Side-chain chemistry at a nanobody interface with a bacterial heavy-metal-associated domain

The site posed a mixed chemical problem: a binder had to cover nonpolar side chains while satisfying the charged groups and exposed strand edge beside them. The target was a bacterial heavy-metal-associated domain-containing protein, and the binder a nanobody. All structures, and all judgements of whether binding rose, fell or held, were computed rather than measured.

Target sequence: MKELEIGVNGMNCGHCKMAVENELKDLSGVSNAEVSLEEKKVTVSLEDESLSVDKLYEAIEEAGFEPVK

Starting nanobody: QVQLVESGGGSVQAGGSLRLSCAASGTTFSDYDVGWFRQAPGKEREGVAALLRGGSIKYYADSVKGRFTVSLDNAKNTVYLQMNSLKPEDTALYYCAAEDLGNEVLVTEEKFAYWGQGTQVTVSA

Backbone model:
Amino acid sequence: MKELEIGVNGMNCGHCKMAVENELKDLSGVSNAEVSLEEKKVTVSLEDESLSVDKLYEAIEEAGFEPVK
Amino acid sequence: QVQLVESGGGSVQAGGSLRLSCAASGTTFSDYDVGWFRQAPGKEREGVAALLRGGSIKYYADSVKGRFTVSLDNAKNTVYLQMNSLKPEDTALYYCAAEDLGNEVLVTEEKFAYWGQGTQVTVSA
Repeated sequence: MKELEIGVNGMNCGHCKMAVENELKDLSGVSNAEVSLEEKKVTVSLEDESLSVDKLYEAIEEAGFEPVK
Repeated sequence: QVQLVESGGGSVQAGGSLRLSCAASGTTFSDYDVGWFRQAPGKEREGVAALLRGGSIKYYADSVKGRFTVSLDNAKNTVYLQMNSLKPEDTALYYCAAEDLGNEVLVTEEKFAYWGQGTQVTVSA
């Protein structure tokens, strides 16, 4: 299992945390996602090799926030 | 032509820290995916940490998470691997590798075209 850390702008509340985590967990190949509001990032745990960076970015944007690119 | 040179390896007791450096010539690391790999004697080479998408995404293998930190110094065009809480199992030859920016999240040997010669890290009990 591998972890990715992705910066996310605009998260400032518990609802923000849940929204980002839920969108990422809906992706095939993601086993977990945990937001740190303090560090302004999400840590994504991966099971599936086929997942792309663009898919991760899209999920964060669907939650309403801006991934740091 | 991209050239990578690792440095910072050495011997340390378990629980200690080391910082590895990877300096590049012929390119700018912010335009590349950069990975740290290691190979222990008798083992396959494994990806341990990486900076993907020019450093906007950090990747860690489970075996090193919470202990190793990867970072980029753009001014020096150098990638670092800070290794804390070192264990004897971390003993290996450590390699820096680079490739043009990709859309893949997986860090494997096959992804990377450019490699350094490696720097030895030895952690004694």

Numbering ran sequentially along each chain, without an antibody numbering scheme. Initially, binder Lys58 and Tyr60 paired through their backbones with target Glu5 and Glu3, while CDR3 lay against target Leu51, Val53 and Asp54. Each candidate carried substitutions in the template, the best nanobody up to that point.

1. Aspartate in place of Arg53, in CDR2, improved predicted target engagement. Arginine had touched target Val53 and formed a salt bridge with Asp54. Aspartate gave up the bridge, kept Val53, and packed against and hydrogen-bonded to target Tyr57, which lost its bond to binder Ser56. A short hydrogen-bond acceptor apparently suited the tyrosine. This candidate became the template.

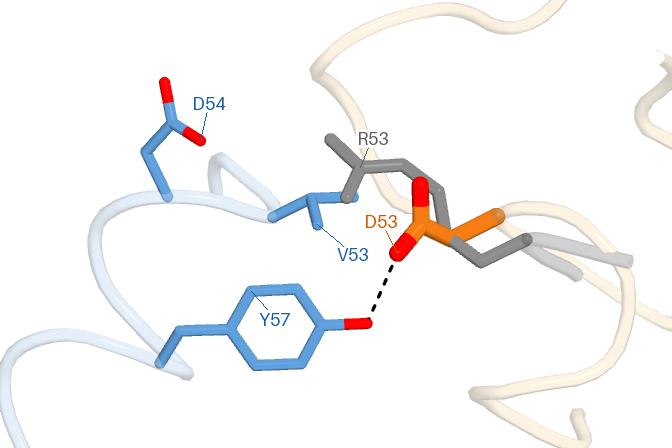
Aspartate in place of Arg53 near target Val53, Asp54 and Tyr57, with the old side chain gray, the new one orange and target residues blue. Throughout, dashed lines are the polar contacts of just the one model drawn; the text counts only contacts that most of the models share.

2. The computed call for proline in place of Ile57, leucine in place of Asn103 and isoleucine in place of Leu106 was a large loss. No reliable pose emerged. Ile57 had covered target Leu4, Ile6, Val53 and Tyr57, and Asn103 had hydrogen-bonded to target Asp54. Proline may have distorted the strand, and leucine lacked a polar side chain, but neither effect was isolated.

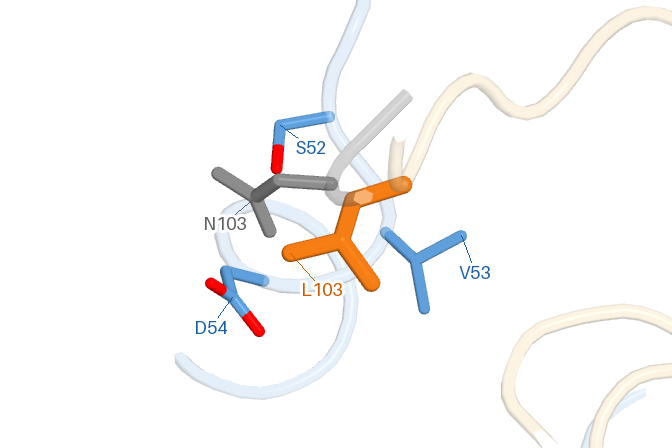
Leucine in place of Asn103, with target Ser52, Val53 and Asp54.

3. In CDR3, arginine in place of Glu99, leucine in place of Val105 and arginine in place of Leu106 gave a predicted gain. Leu105 lost valine's backbone bond to target Leu51 but extended its packing from Leu4 and Leu51 to Ser52, Val53 and Leu56, plausibly filling that hydrophobic patch better. Arg106 and binder Tyr59 now met target Glu49, while position 99 stayed out of steady contact. All three substitutions entered the template, their contributions unresolved.

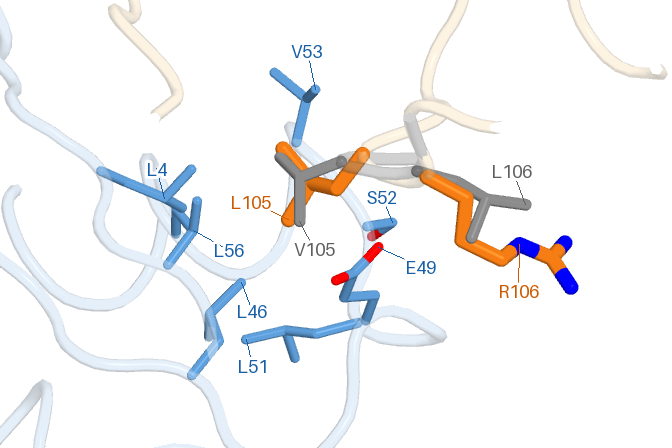
Leucine in place of Val105 and arginine in place of Leu106, with target Leu4, Glu49, Leu51, Val53 and Leu56.

4. With tyrosine in place of Ser56, in CDR2, predicted affinity held steady. Serine had touched only target Lys69, whereas the ring also reached Pro67 and Val68. Wider coverage of this terminal loop seemed to add little, and the template was retained.

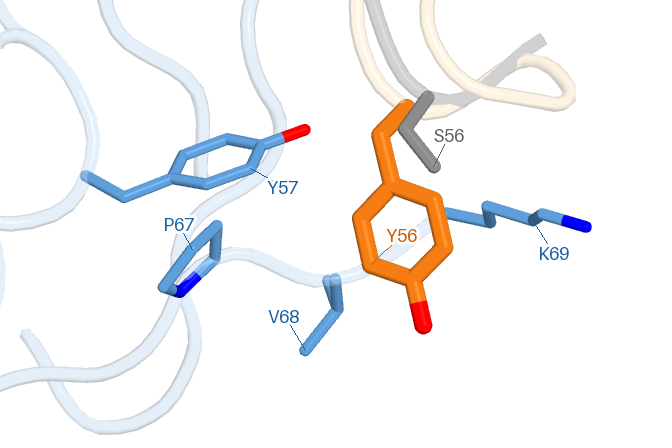
Tyrosine in place of Ser56, with target Tyr57, Pro67, Val68 and Lys69.

5. Alanine in place of Ser56, methionine in place of Ile57 and threonine in place of Leu105 reduced modelled engagement. Ala56 still touched target Lys69, and Met57 added target Leu56 to isoleucine's partners. Thr105 hydrogen-bonded to the target Leu51 backbone but no longer reached Leu56, and binder Tyr59 lost target Glu49. A small polar group in the hydrophobic patch was one possible cause.

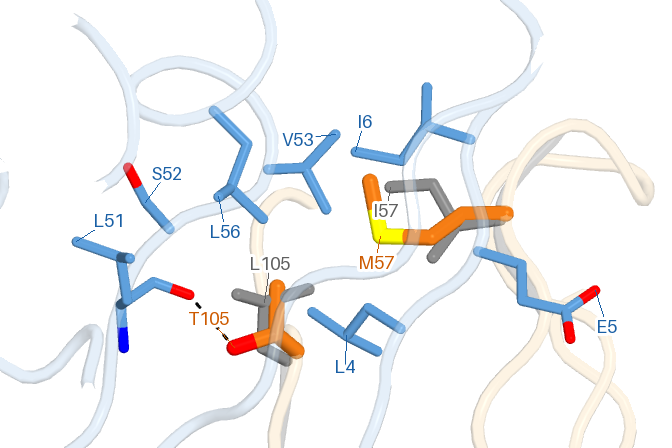
Threonine in place of Leu105 and methionine in place of Ile57, with target Leu4, Ile6, Leu51, Val53 and Leu56.

6. The computed call for tyrosine in place of Ser56, arginine in place of Lys58 and arginine in place of Lys111 was a gain. Arg58 kept lysine's backbone bond to target Glu5 and added packing and a salt bridge with it. Tyr56 spread from target Lys69 to Tyr57, Pro67 and Val68, and binder Gly54 bonded to Lys69. Position 111 had no steady contact either way. Since Tyr56 alone had been neutral, the salt bridge was a plausible but unproven contributor. All three were carried forward.

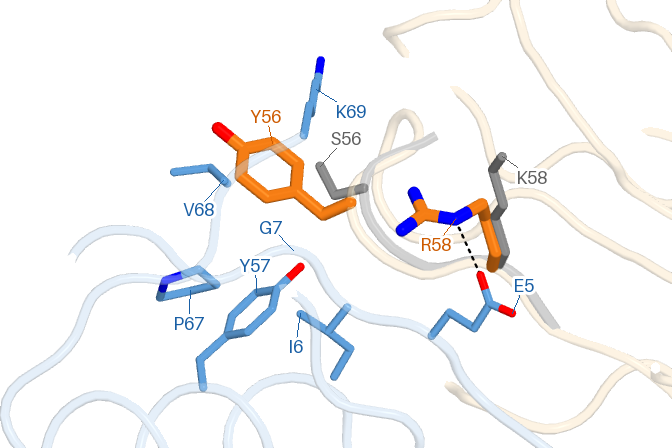
Tyrosine in place of Ser56 and arginine in place of Lys58, with target Glu5, Tyr57, Pro67, Val68 and Lys69.

7. In CDR2, serine in place of Asp53, valine in place of Ile57 and tyrosine in place of Arg58 produced a large predicted loss. The complex could not be modelled with confidence. The substitutions removed the carboxylate facing target Tyr57, shortened the side chain over target Leu4 and Ile6, and withdrew the charge opposite target Glu5. Any of these might have mattered.

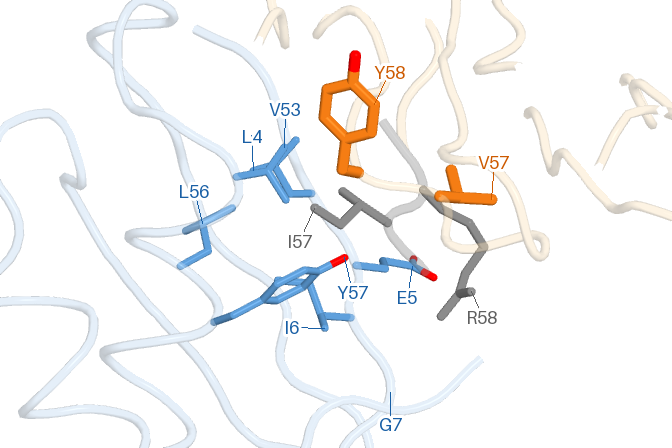
Valine in place of Ile57 and tyrosine in place of Arg58, laid onto the template's pose, with target Leu4, Glu5, Ile6 and Tyr57.

8. With leucine in place of Asp53, asparagine in place of Tyr56 and lysine in place of Arg58, predicted affinity declined sharply. Leu53 still packed against target Val53 and Tyr57 but could not supply aspartate's hydrogen bond. Asn56 touched only target Lys69, and Lys58 kept only the backbone bond to target Glu5. The loss of several polar interactions together may have been responsible.

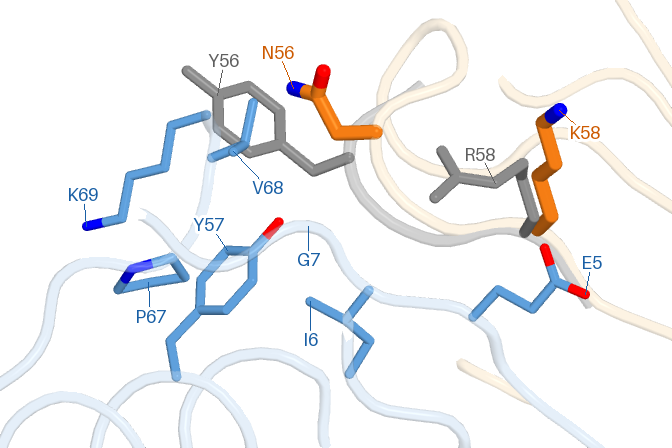
Asparagine in place of Tyr56 and lysine in place of Arg58, with target Glu5, Tyr57, Pro67, Val68 and Lys69.

9. Asparagine in place of Asp31, threonine in place of Tyr56 and isoleucine in place of Leu105 left modelled engagement comparable to the template's. Position 31, in CDR1, made no steady contact. Thr56 retained only target Tyr57, while Ile105 lost target Leu46, Leu51 and Ser52 but held Leu4, Val53 and Leu56. Aliphatic packing against these appeared sufficient. The template stood.

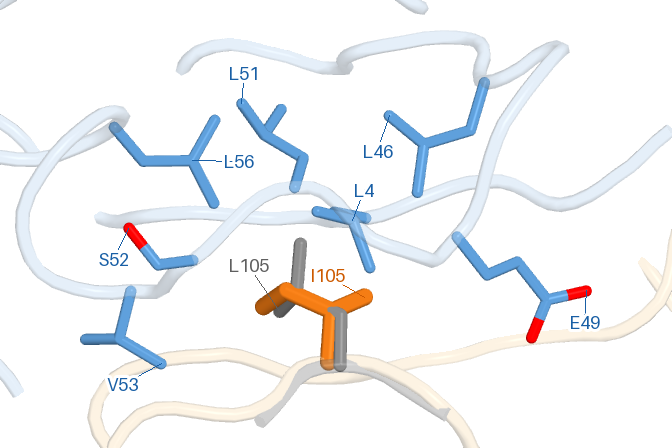
Isoleucine in place of Leu105, with target Leu4, Leu46, Leu51, Val53 and Leu56.

10. The computed call for phenylalanine in place of Tyr56, lysine in place of Arg58 and valine in place of Tyr59, all in CDR2, was a loss. Phe56 kept the terminal loop but left target Tyr57, and Lys58 formed no salt bridge. Tyr59 had packed against target Lys2, Leu4 and Glu49 and hydrogen-bonded to the last, whereas valine touched only Met1. Losing that ring and hydroxyl probably contributed.

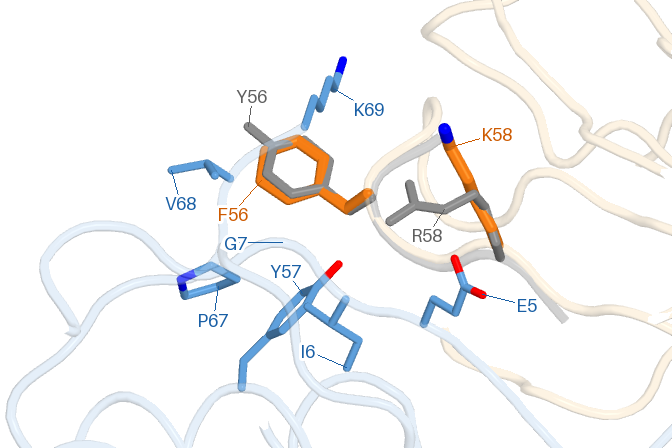
Phenylalanine in place of Tyr56 and lysine in place of Arg58, with target Glu5, Tyr57, Pro67, Val68 and Lys69.

11. The outcome of glycine in place of Asp53, phenylalanine in place of Tyr56 and alanine in place of Asn103 was a predicted loss of binding. Phe56 preserved tyrosine's contacts. Gly53 offered only a backbone hydrogen bond to target Tyr57, and Ala103 kept its backbone bond to target Val53 but lost Asp54 entirely. The missing polar side chains along the target helix were the likelier explanation.

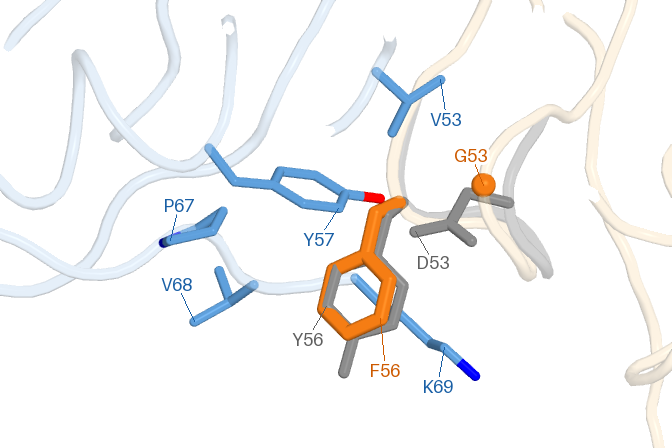
Phenylalanine in place of Tyr56 and glycine in place of Asp53, with target Val53, Tyr57, Pro67, Val68 and Lys69.

12. With valine in place of Tyr56, alanine in place of Tyr59 and phenylalanine in place of Leu105, predicted affinity declined. Val56 lost target Pro67 and Val68, while Phe105 touched the same residues as leucine. Ala59 exchanged target Lys2, Leu4 and Glu49 for Met1. The parallel with candidate 10 implicated position 59, although a poor fit of Phe105 could not be excluded.

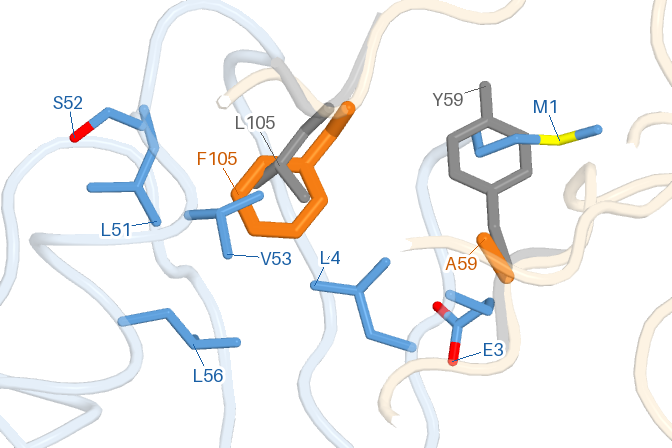
Phenylalanine in place of Leu105 and alanine in place of Tyr59, with target Met1, Leu4, Leu51, Val53 and Leu56.

13. Serine in place of Tyr56, lysine in place of Arg58 and isoleucine in place of Leu105 had no real effect on modelled engagement. Ser56 touched only target Lys69, the salt bridge to target Glu5 disappeared, and Ile105 again held target Leu4, Val53 and Leu56. Binder Asp62 gained a backbone bond to target Met1. Undoing two substitutions from candidate 6 thus cost little here, which the contacts did not readily explain. The template was kept.

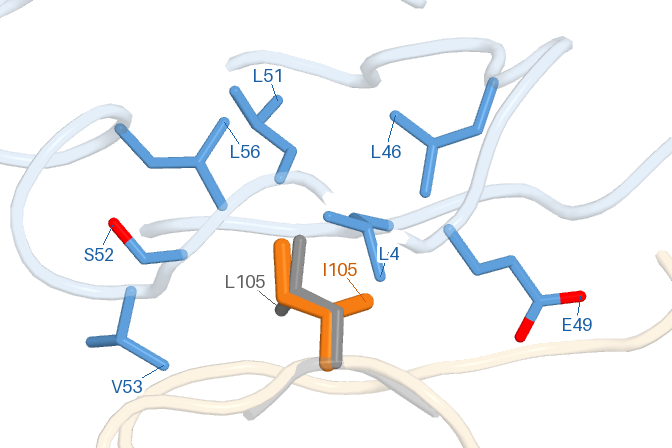
Isoleucine in place of Leu105, with target Leu4, Leu46, Leu51, Val53 and Leu56.

14. The computed call for valine in place of Ile57, threonine in place of Arg58 and tyrosine in place of Leu105 was a large loss. No dependable pose was found. As in candidate 7, position 57 was shortened and the charge facing target Glu5 removed. Tyrosine also brought bulk and a hydroxyl to the hydrophobic patch, so the cause remained ambiguous.

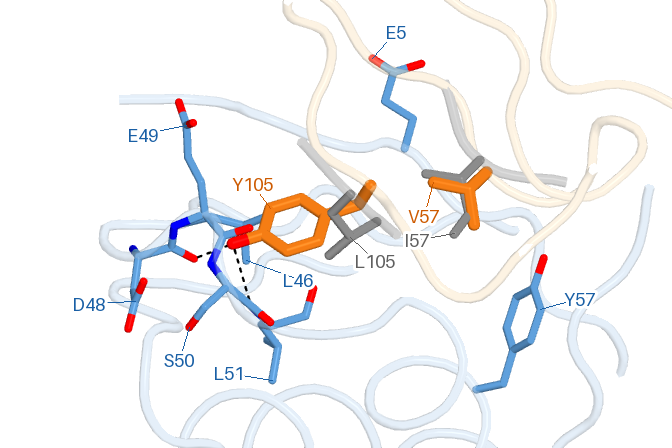
Tyrosine in place of Leu105 and valine in place of Ile57, with target Glu5, Leu46, Glu49, Leu51 and Tyr57.

15. Asparagine in place of Val107, in CDR3, resulted in a predicted loss of binding. Both residues only grazed target Glu49, so the contacts offered no explanation. Valine may have helped to shape the loop.

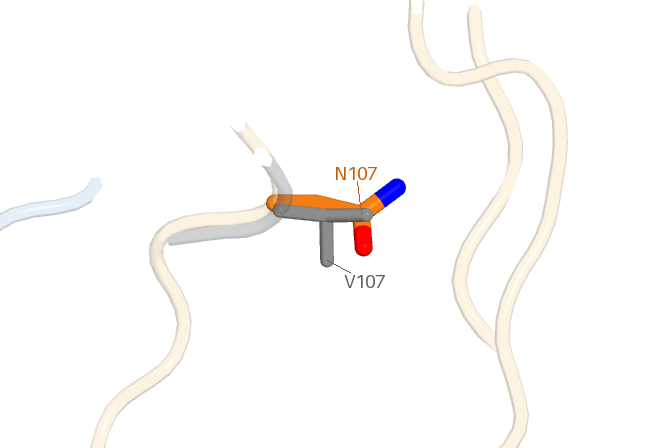
Asparagine in place of Val107, with no target residue near enough to be drawn.

16. With aspartate in place of Asn103, asparagine in place of Arg106 and lysine in place of Val107, predicted affinity declined sharply. None of the new CDR3 residues made steady contact, so the bonds to target Val53 and Asp54 and the packing against Glu49 and Ser50 were gone. Repulsion between binder Asp103 and target Asp54 may have displaced the loop.

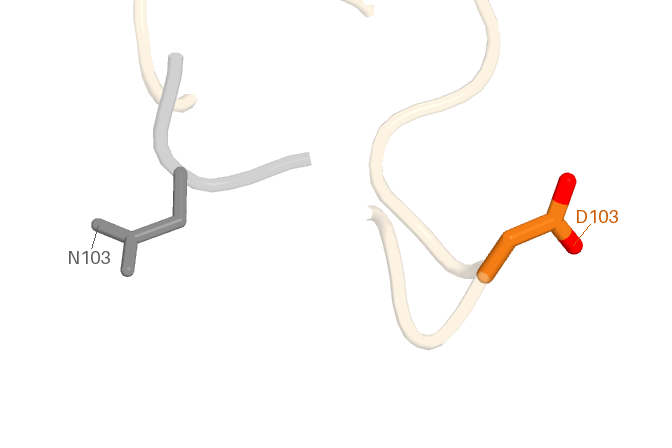
Aspartate in place of Asn103, with the template laid onto the new pose and no target residue near enough to be drawn.

Candidate 6 was the best design overall, with a confidently modelled interface and far better predicted binding than the start. It carried Asp53, Tyr56, Arg58, Arg99, Leu105, Arg106 and Arg111.

Final nanobody: QVQLVESGGGSVQAGGSLRLSCAASGTTFSDYDVGWFRQAPGKEREGVAALLDGGYIRYYADSVKGRFTVSLDNAKNTVYLQMNSLKPEDTALYYCAARDLGNELRVTEERFAYWGQGTQVTVSA

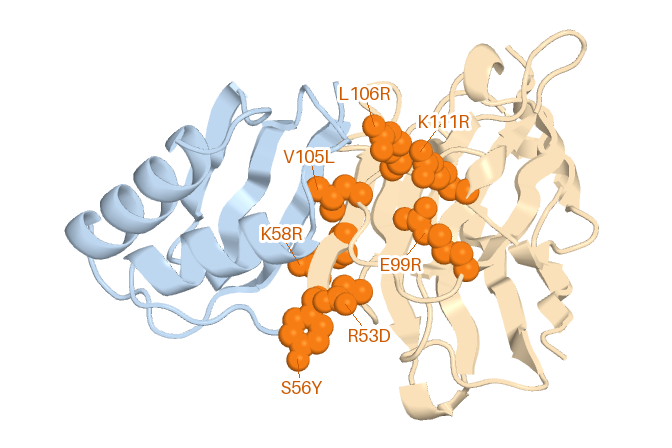
The final complex, with the target pale blue, the binder pale orange and side chains differing from the start as orange spheres.

The predictions favored a hydrophobic centre, with isoleucine at binder position 57 and leucine or isoleucine at 105 covering target Leu4, Val53 and Leu56 between them. Around it, they favored aspartate at 53 for target Tyr57, the neutral amide of Asn103 for target Asp54, and the ring and hydroxyl of Tyr59 for target Leu4 and Glu49. Binder residues 58 and 60 paired with the target strand, and binder Lys65 formed a salt bridge with target Glu3. Arginine suited positions 58 and 106, beside target glutamates, although lysine could serve at 58, and position 56 accepted both small and aromatic residues.

The predictions disfavored asparagine at 107. On the weaker evidence of combined substitutions, they also argued against replacing Ile57, shrinking Tyr59, removing the polar side chains at 53 and 103, putting polar or aromatic residues at 105, and setting a negative charge opposite target Asp54.